The target is a DUF4274 domain-containing protein from Bacillota.

Target sequence: MVYNDLRSKLNEYNWDDGFEIPKQILAAPSCDLALALEIFYLSDGYAFLDDSTKTTDLKEWGKFIAVLYDDILNDKFPKTSTAFEIPLSQVQKYKLQKKGISKNFLTDL

Starting binder sequence: SEELRKEARELVERLIEDLEELKKAGKLTVKNVEEVVRRYKPELKKYVPYIDFAEFVDELRKRGLRGLAALTAAYVDKVGRQ

Predicted complex (target, then binder):
Amino acid sequence: MVYNDLRSKLNEYNWDDGFEIPKQILAAPSCDLALALEIFYLSDGYAFLDDSTKTTDLKEWGKFIAVLYDDILNDKFPKTSTAFEIPLSQVQKYKLQKKGISKNFLTDL
Amino acid sequence: SEELRKEARELVERLIEDLEELKKAGKLTVKNVEEVVRRYKPELKKYVPYIDFAEFVDELRKRGLRGLAALTAAYVDKVGRQ
Repeated sequence: MVYNDLRSKLNEYNWDDGFEIPKQILAAPSCDLALALEIFYLSDGYAFLDDSTKTTDLKEWGKFIAVLYDDILNDKFPKTSTAFEIPLSQVQKYKLQKKGISKNFLTDL
Repeated sequence: SEELRKEARELVERLIEDLEELKKAGKLTVKNVEEVVRRYKPELKKYVPYIDFAEFVDELRKRGLRGLAALTAAYVDKVGRQ
């Protein structure tokens, strides 16, 4: 599945339908770091970075987000020329940086 | 002022209700959320300075709209500042 097909799949995904479609996108060979970060932030990944205990009340969501977090942290997604602006304010980025959050989540691509 | 903050909360409530209708219809997609938000541009231009965005995101989470909560809040802010 080529990158543009993954993009279309994400844009049409109903975010109330569980996480099978995001998991399929993330498993595709053409899924790059920019797309993985976009999915992470669309999935409320900021809440996980801010306080990972907030995910315990949403077991399916929390399991998905923790796995995606680990995959991004461990550089499992290739960097490409695809741009992505981290959807956080400079204050939010600074706060997370001071808490030790990896630059993998804070640096615009 | 408190009156503008109250009006902003009422606007946010209407916006959340429209997003809940998308959820019920199985259409809670990035495209559809952005279209809903764009419909509110005239009102958002007036009220965005009075929206408590932390409260807005928390309310989205509580009402089952955690998927896309951060995008929705960021897009509301962006549209209101255009």

All structures and outcomes described here are computed predictions, and none comes from an experiment.

Trial 1 makes T29S+L71M in the starting binder, which is the parent until a better design replaces it. The binder's loop residue T29 only grazes target residues N11 to W15, and its L71, in helix 4, rests against target L42. Predicted affinity is about the same, and neither mutation is kept. S29 settles against target E12, and M71 stays on L42. Binder K31 gains a backbone hydrogen bond with target N11, but lost packing against target W15 and W61 may offset it.

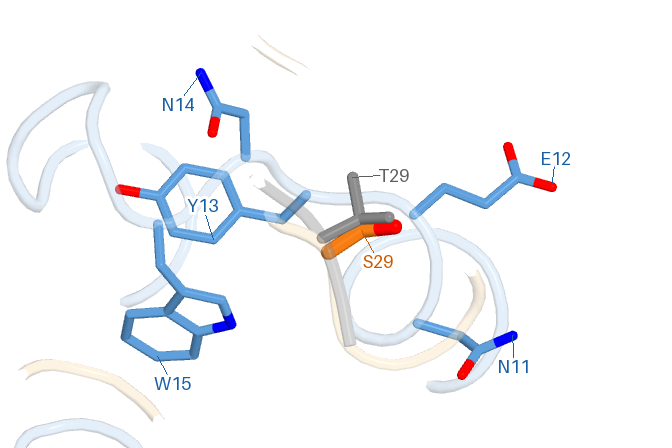
T29S beside target N11 to W15, with the old side chain in gray, the new one in orange and target residues in blue. Only one of the repeated predictions is pictured each time, with dashes for its possible hydrogen bonds; the text counts only contacts that most of the models share.

Trial 2 combines L15I+G67N+A70T. Binder L15, in helix 1, has no steady target contact; loop residue G67 brushes target W15 and L42, and A70, in helix 4, brushes target Y41. The modelled interface improves, and all three mutations enter the parent. N67 hydrogen-bonds to the backbone of target W15 and lies against W15 and F19, while I15 stays out of contact and T70 touches only lightly. Binder L71 also reaches target P87. Adding a side chain at 67 is a plausible cause, though no mutation is isolated.

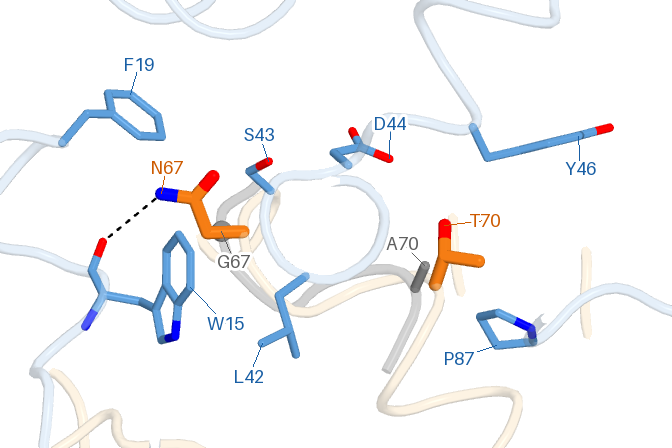
G67N and A70T near target W15, F19, L42, D44, Y46 and P87.

Trial 3 makes T29S alone, in a parent where T29 leans on target E12 and Y13. Predicted affinity rises, and the serine is carried forward. S29 keeps only the E12 contact, binder V30 gains a backbone hydrogen bond with target N11, and binder T70 meets target P87. Removing threonine's methyl group may let the two main chains pair more closely.

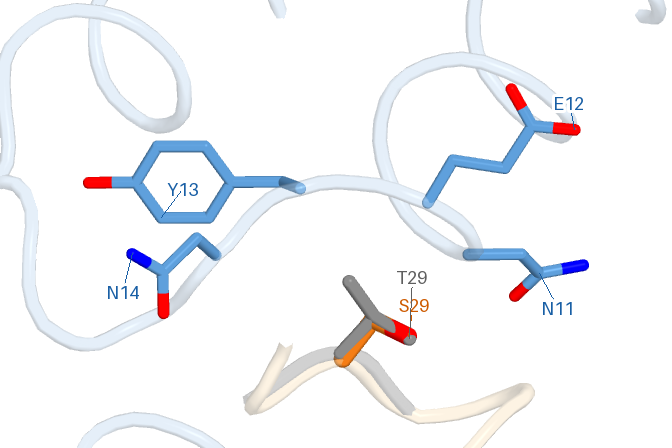
T29S with target N11, E12, Y13 and N14.

Trial 4 introduces K27L+R61N+N67V. The binder's loop residue K27 skims target N14, its helix 3 residue R61 forms a salt bridge with target D44, and its N67 bonds to the backbone of target W15. Predicted binding is weaker, so the parent stays. L27 remains marginal, N61 hardly reaches D44, and V67 touches W15 without a hydrogen bond. Either lost polar interaction could account for the decline.

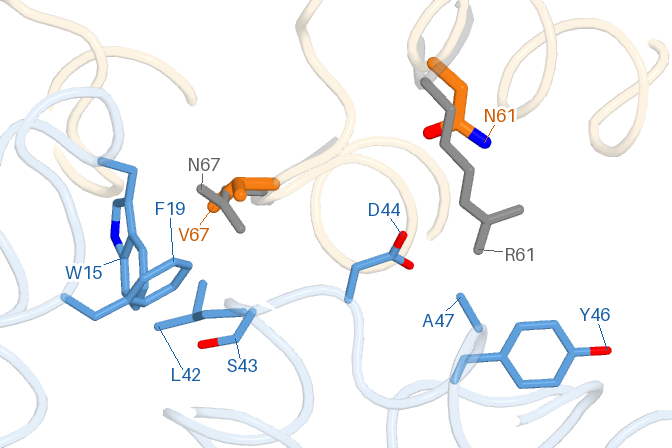
N67V and R61N among target W15, F19, L42, D44 and Y46.

Trial 5 is G26H+R61I+T70L. Binder G26, in a loop, lightly touches target N14, while R61 pairs with target D44 and T70 rests on target P87. The result is a predicted loss, and nothing is kept. H26 adds little, I61 has no steady contact, and L70 spans target Y46 and P87. Binder R66 and A74 lose their contacts with target L58 and P87, respectively. The added hydrophobic contact at 70 apparently cannot make up for these losses and the missing salt bridge.

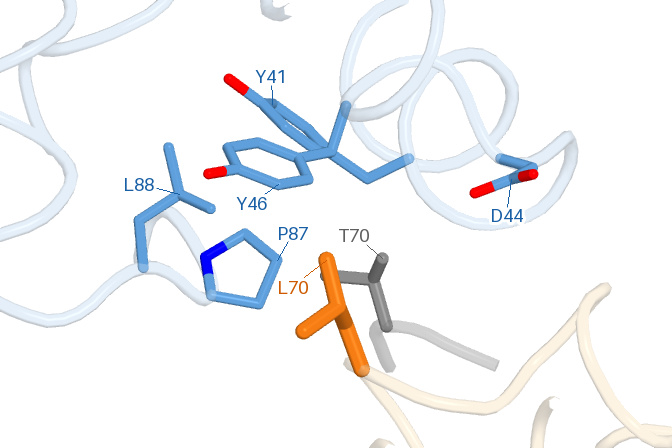
T70L beside target Y41, D44, Y46, P87 and L88.

Trial 6 makes S29Q+N67M, where S29 lies against target E12 and N67 both touches and hydrogen-bonds to target W15. Predicted affinity holds roughly level, leaving the parent in place. Q29 bonds to the E12 backbone, M67 spreads over target W15, F19 and S43, and binder T70 bonds to target D44 while leaving P87. The hydrogen bond from 67 disappears, as do those from binder V30 and K31 to target N11. Gains and losses seem to cancel, suggesting that these bonds can be traded for other contacts.

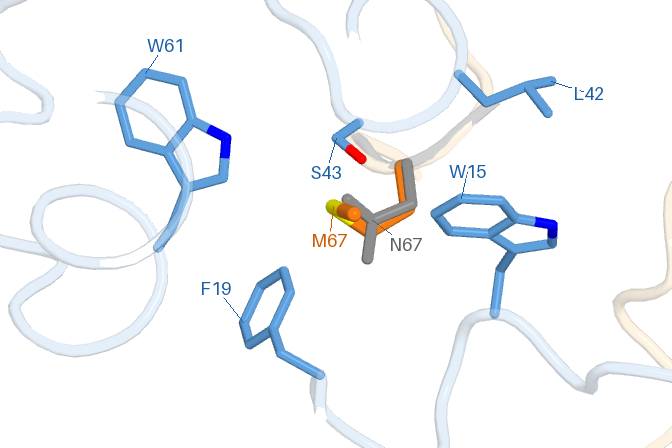
N67M with target W15, F19, L42, S43 and W61.

Trial 7 brings together K27R+R66L+T70I. K27 is at the fringe of target N14, loop residue R66 makes a salt bridge with target D44 and touches L58, and T70 contacts target P87. The predicted loss is large, and the mutations are dropped. The binder can no longer be placed reliably, so there are no new contacts to interpret. Removing a positive charge beside D44 is one possible cause, and the bulkier, nonpolar residue at 70 is another.

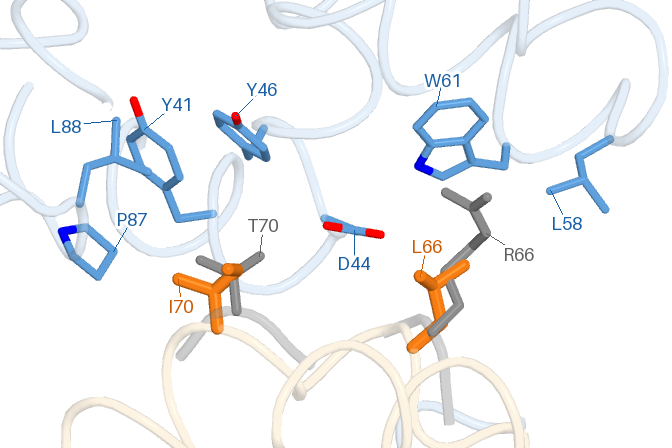
R66L and T70I shown with target D44, Y46, L58, W61 and P87.

Trial 8 makes the single mutation R66K, at the arginine that engages target D44 and L58. Predicted binding is stronger, and K66 joins the parent. Lysine preserves the D44 salt bridge and lies against target W61 in place of L58. Because the charge is unchanged, the benefit probably comes from shape, with the slimmer side chain fitting better between the aspartate and the tryptophan ring.

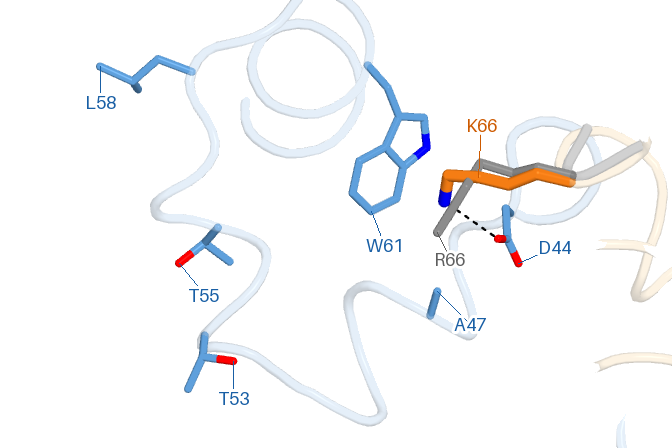
R66K near target D44, A47, L58 and W61.

Trial 9 reverses a charge with E21K, at a helix 1 position with no lasting target contact. Predicted affinity is essentially unchanged, and the parent keeps E21. K21 makes no steady contact either, so this charge probably sits too far from the interface to matter.

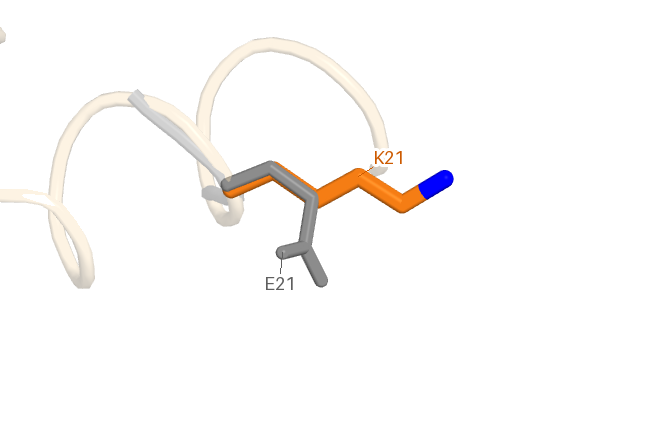
E21K, with no target residue near enough to be drawn.

Trial 10 pairs R61N+T70S, changing the arginine that bridges to target D44 and the threonine that sits on target P87. Predicted affinity falls sharply, and both mutations are discarded. No dependable bound arrangement emerges, so contacts cannot explain the result. Asparagine lacks the charge that suits D44, and serine lacks a methyl group that could meet the proline ring, but their effects cannot be separated here.

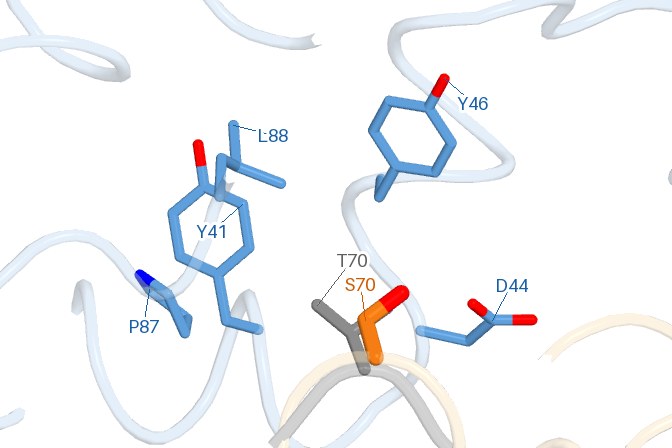
T70S shown with target Y41, D44, Y46, P87 and L88.

Trial 11 makes L68P. This binder loop leucine nestles against target W15 and L42, and its backbone hydrogen-bonds to that of L42. The modelled interface deteriorates severely, and L68 stays. P68 still touches both residues, but the hydrogen bond is gone, as expected for a residue without an amide hydrogen. Binder L28 and N67 also lose their bonds to target N14 and W15, respectively, which suggests that proline disturbs the fit beyond its own position.

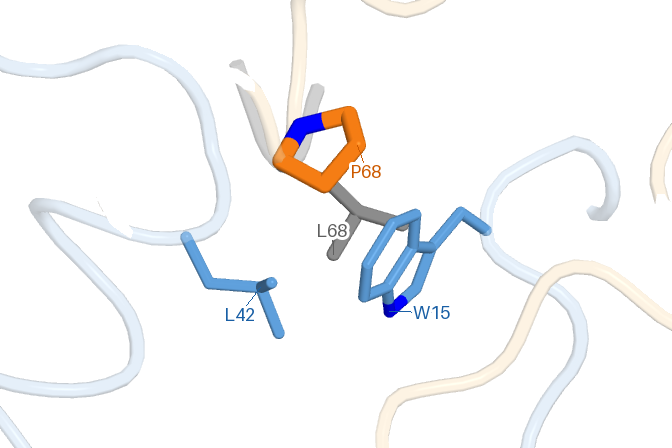
L68P next to target W15 and L42.

Trial 12 restores a starting residue with S29T, where the serine contacts target E12. Predicted affinity is lower, so S29 remains. T29 touches both E12 and Y13, yet binder V30 loses its backbone bond with target N11. This mirrors trial 3 and supports the inference that a beta-branched side chain here hinders main-chain pairing, at a cost its extra contact does not repay.

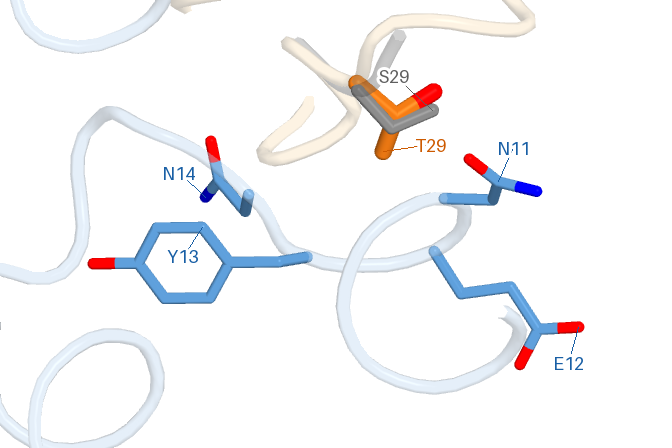
S29T alongside target N11, E12, Y13 and N14.

Trial 13 makes L68M+L71M. L68 lies against target W15 and L42, and L71 against target Y41, L42 and P87. There is a predicted gain, and both methionines pass into the parent. M68 keeps the leucine's contacts, including the backbone bond, while M71 extends to target F84 as well. A longer, flexible side chain may fill this hydrophobic patch better. However, L71M was also part of the neutral first trial and is never tested alone, so the credit belongs to the pair.

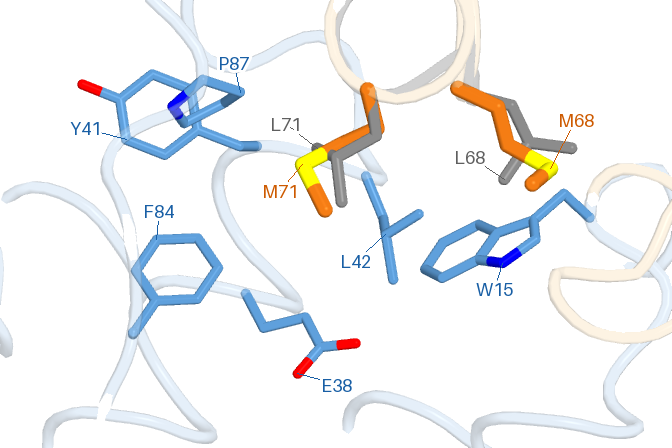
L71M and L68M among target W15, Y41, L42, F84 and P87.

Trial 14 introduces L28N+R61W. The binder's loop residue L28 bonds through its backbone to target N14 and W15, and R61 pairs with target D44. Predicted affinity falls, and the parent is unchanged. N28 keeps the W15 bond but exchanges N14 for target D16. The new tryptophan hydrogen-bonds to D44 and touches target Y46. Binder N67 loses its bond to W15, and T70 shifts from target P87 to Y46. The new contacts seem a poor exchange for the salt bridge and the original loop bonds.

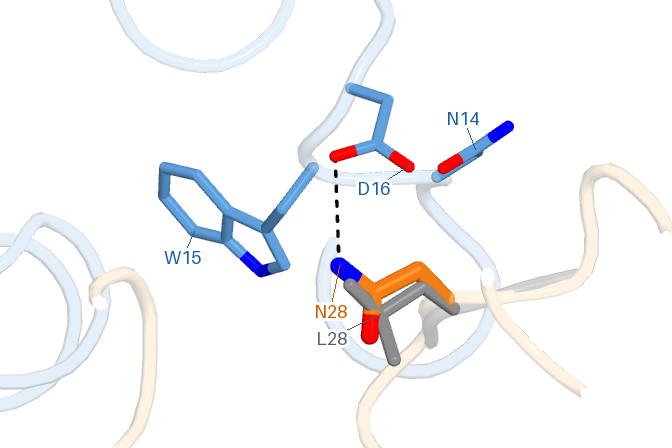
L28N beside target N14, W15 and D16.

Trial 15 makes M68A, at the methionine that contacts target W15 and L42 and bonds to the L42 backbone. Predicted binding is much weaker, and M68 is retained. A68 keeps the same partners and the bond, while binder L28, V30 and V33 close in on W15. The binder loses its hydrogen bond from L28 to target N14, its salt bridge from K66 to D44 and its T70 contact with P87. Bulk at 68 probably holds the surrounding interface in position.

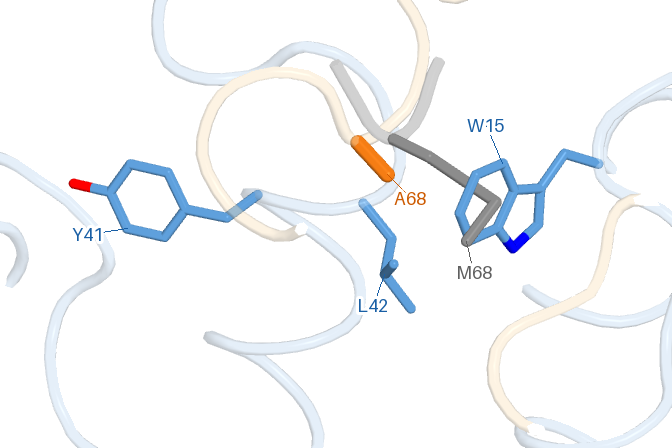
M68A with target W15, Y41 and L42.

Trial 16 is K23R+R61Y. Binder K23, in helix 1, forms a salt bridge with target D16, as R61 does with target D44. The modelled interface deteriorates, and neither mutation is adopted. R23 preserves its salt bridge, whereas Y61 offers D44 only a neutral hydrogen bond; binder T70 adds a contact with target Y46. The missing charge at 61 is the likelier cause, in line with the other replacements there, although K23R may contribute.

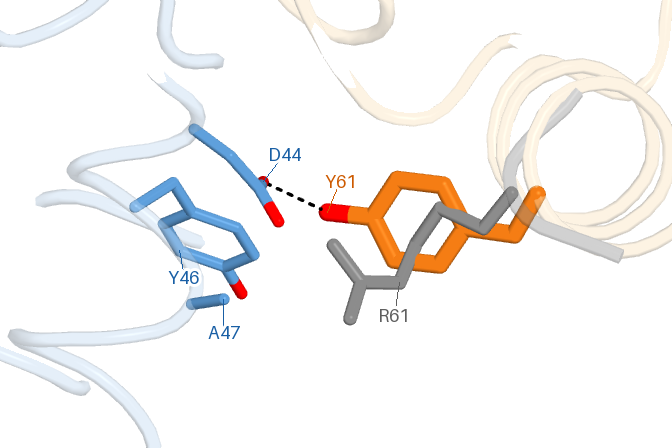
R61Y near target D44, Y46 and A47.

Trial 17 makes E59K at a helix 3 position that has no steady contact with the target. Predicted binding stays about the same, and the mutation is not carried forward. K59 finds no partner. Binder K66 loses its salt bridge with target D44 at no evident cost, so that bridge may be dispensable while R61 still pairs with the aspartate.

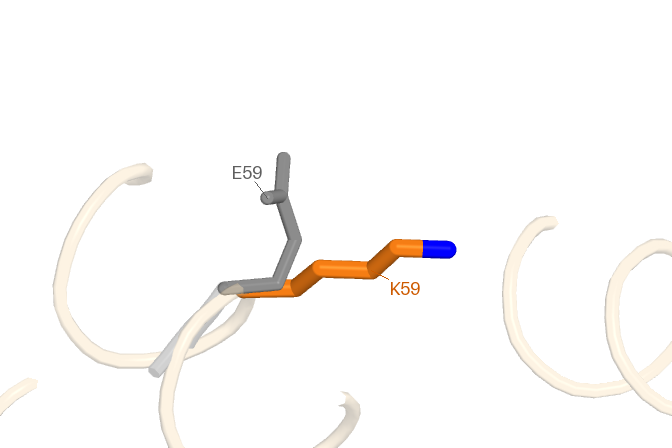
E59K, with no target residue within drawing range.

The best design is the parent established in trial 13, carrying L15I+T29S+R66K+G67N+L68M+A70T+L71M. Its predicted affinity is far higher than that of the starting binder, and its interface is modelled with confidence.

Final binder sequence: SEELRKEARELVERIIEDLEELKKAGKLSVKNVEEVVRRYKPELKKYVPYIDFAEFVDELRKRGLKNMATMTAAYVDKVGRQ

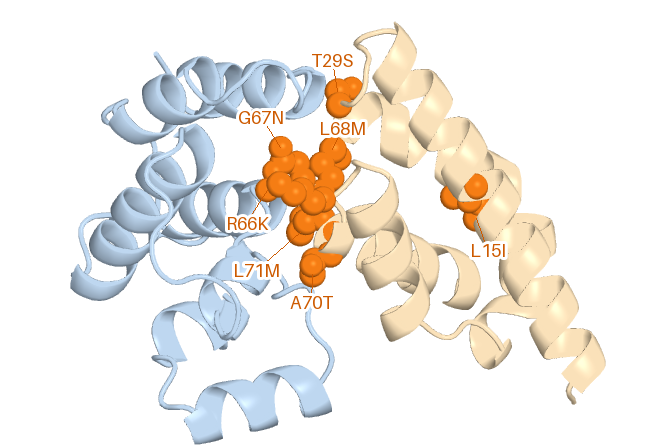
The whole final complex, with the target in pale blue, the binder in pale orange and side chains that differ from the start as orange spheres.

Against this target, the predictions favor a hydrophobic center flanked by positive charges and backbone hydrogen bonds. Binder position 68 needs a sizeable nonpolar side chain against target W15 and L42, plus a backbone amide free to bond with L42. Methionine at both 68 and 71 does best, with 71 covering target Y41, L42, F84 and P87.

Around that center, the favored binder presents K23 to target D16, and R61 and K66 to target D44, with lysine preferred to arginine at 66. The binder backbone from 26 to 31 bonds to target N11, N14 and W15, and serine suits position 29 better than threonine. Asparagine at 67 both contacts and hydrogen-bonds to W15, though methionine is tolerated alongside S29Q. Binder T70 and A74 rest on target P87.

The predictions argue most directly against proline or alanine at 68 and threonine at 29. They also disfavor every design that removes the charge at 61 or 66 or replaces T70, although those changes always come with other mutations. Charge reversals away from the interface, at 21 and 59, offer no predicted gain.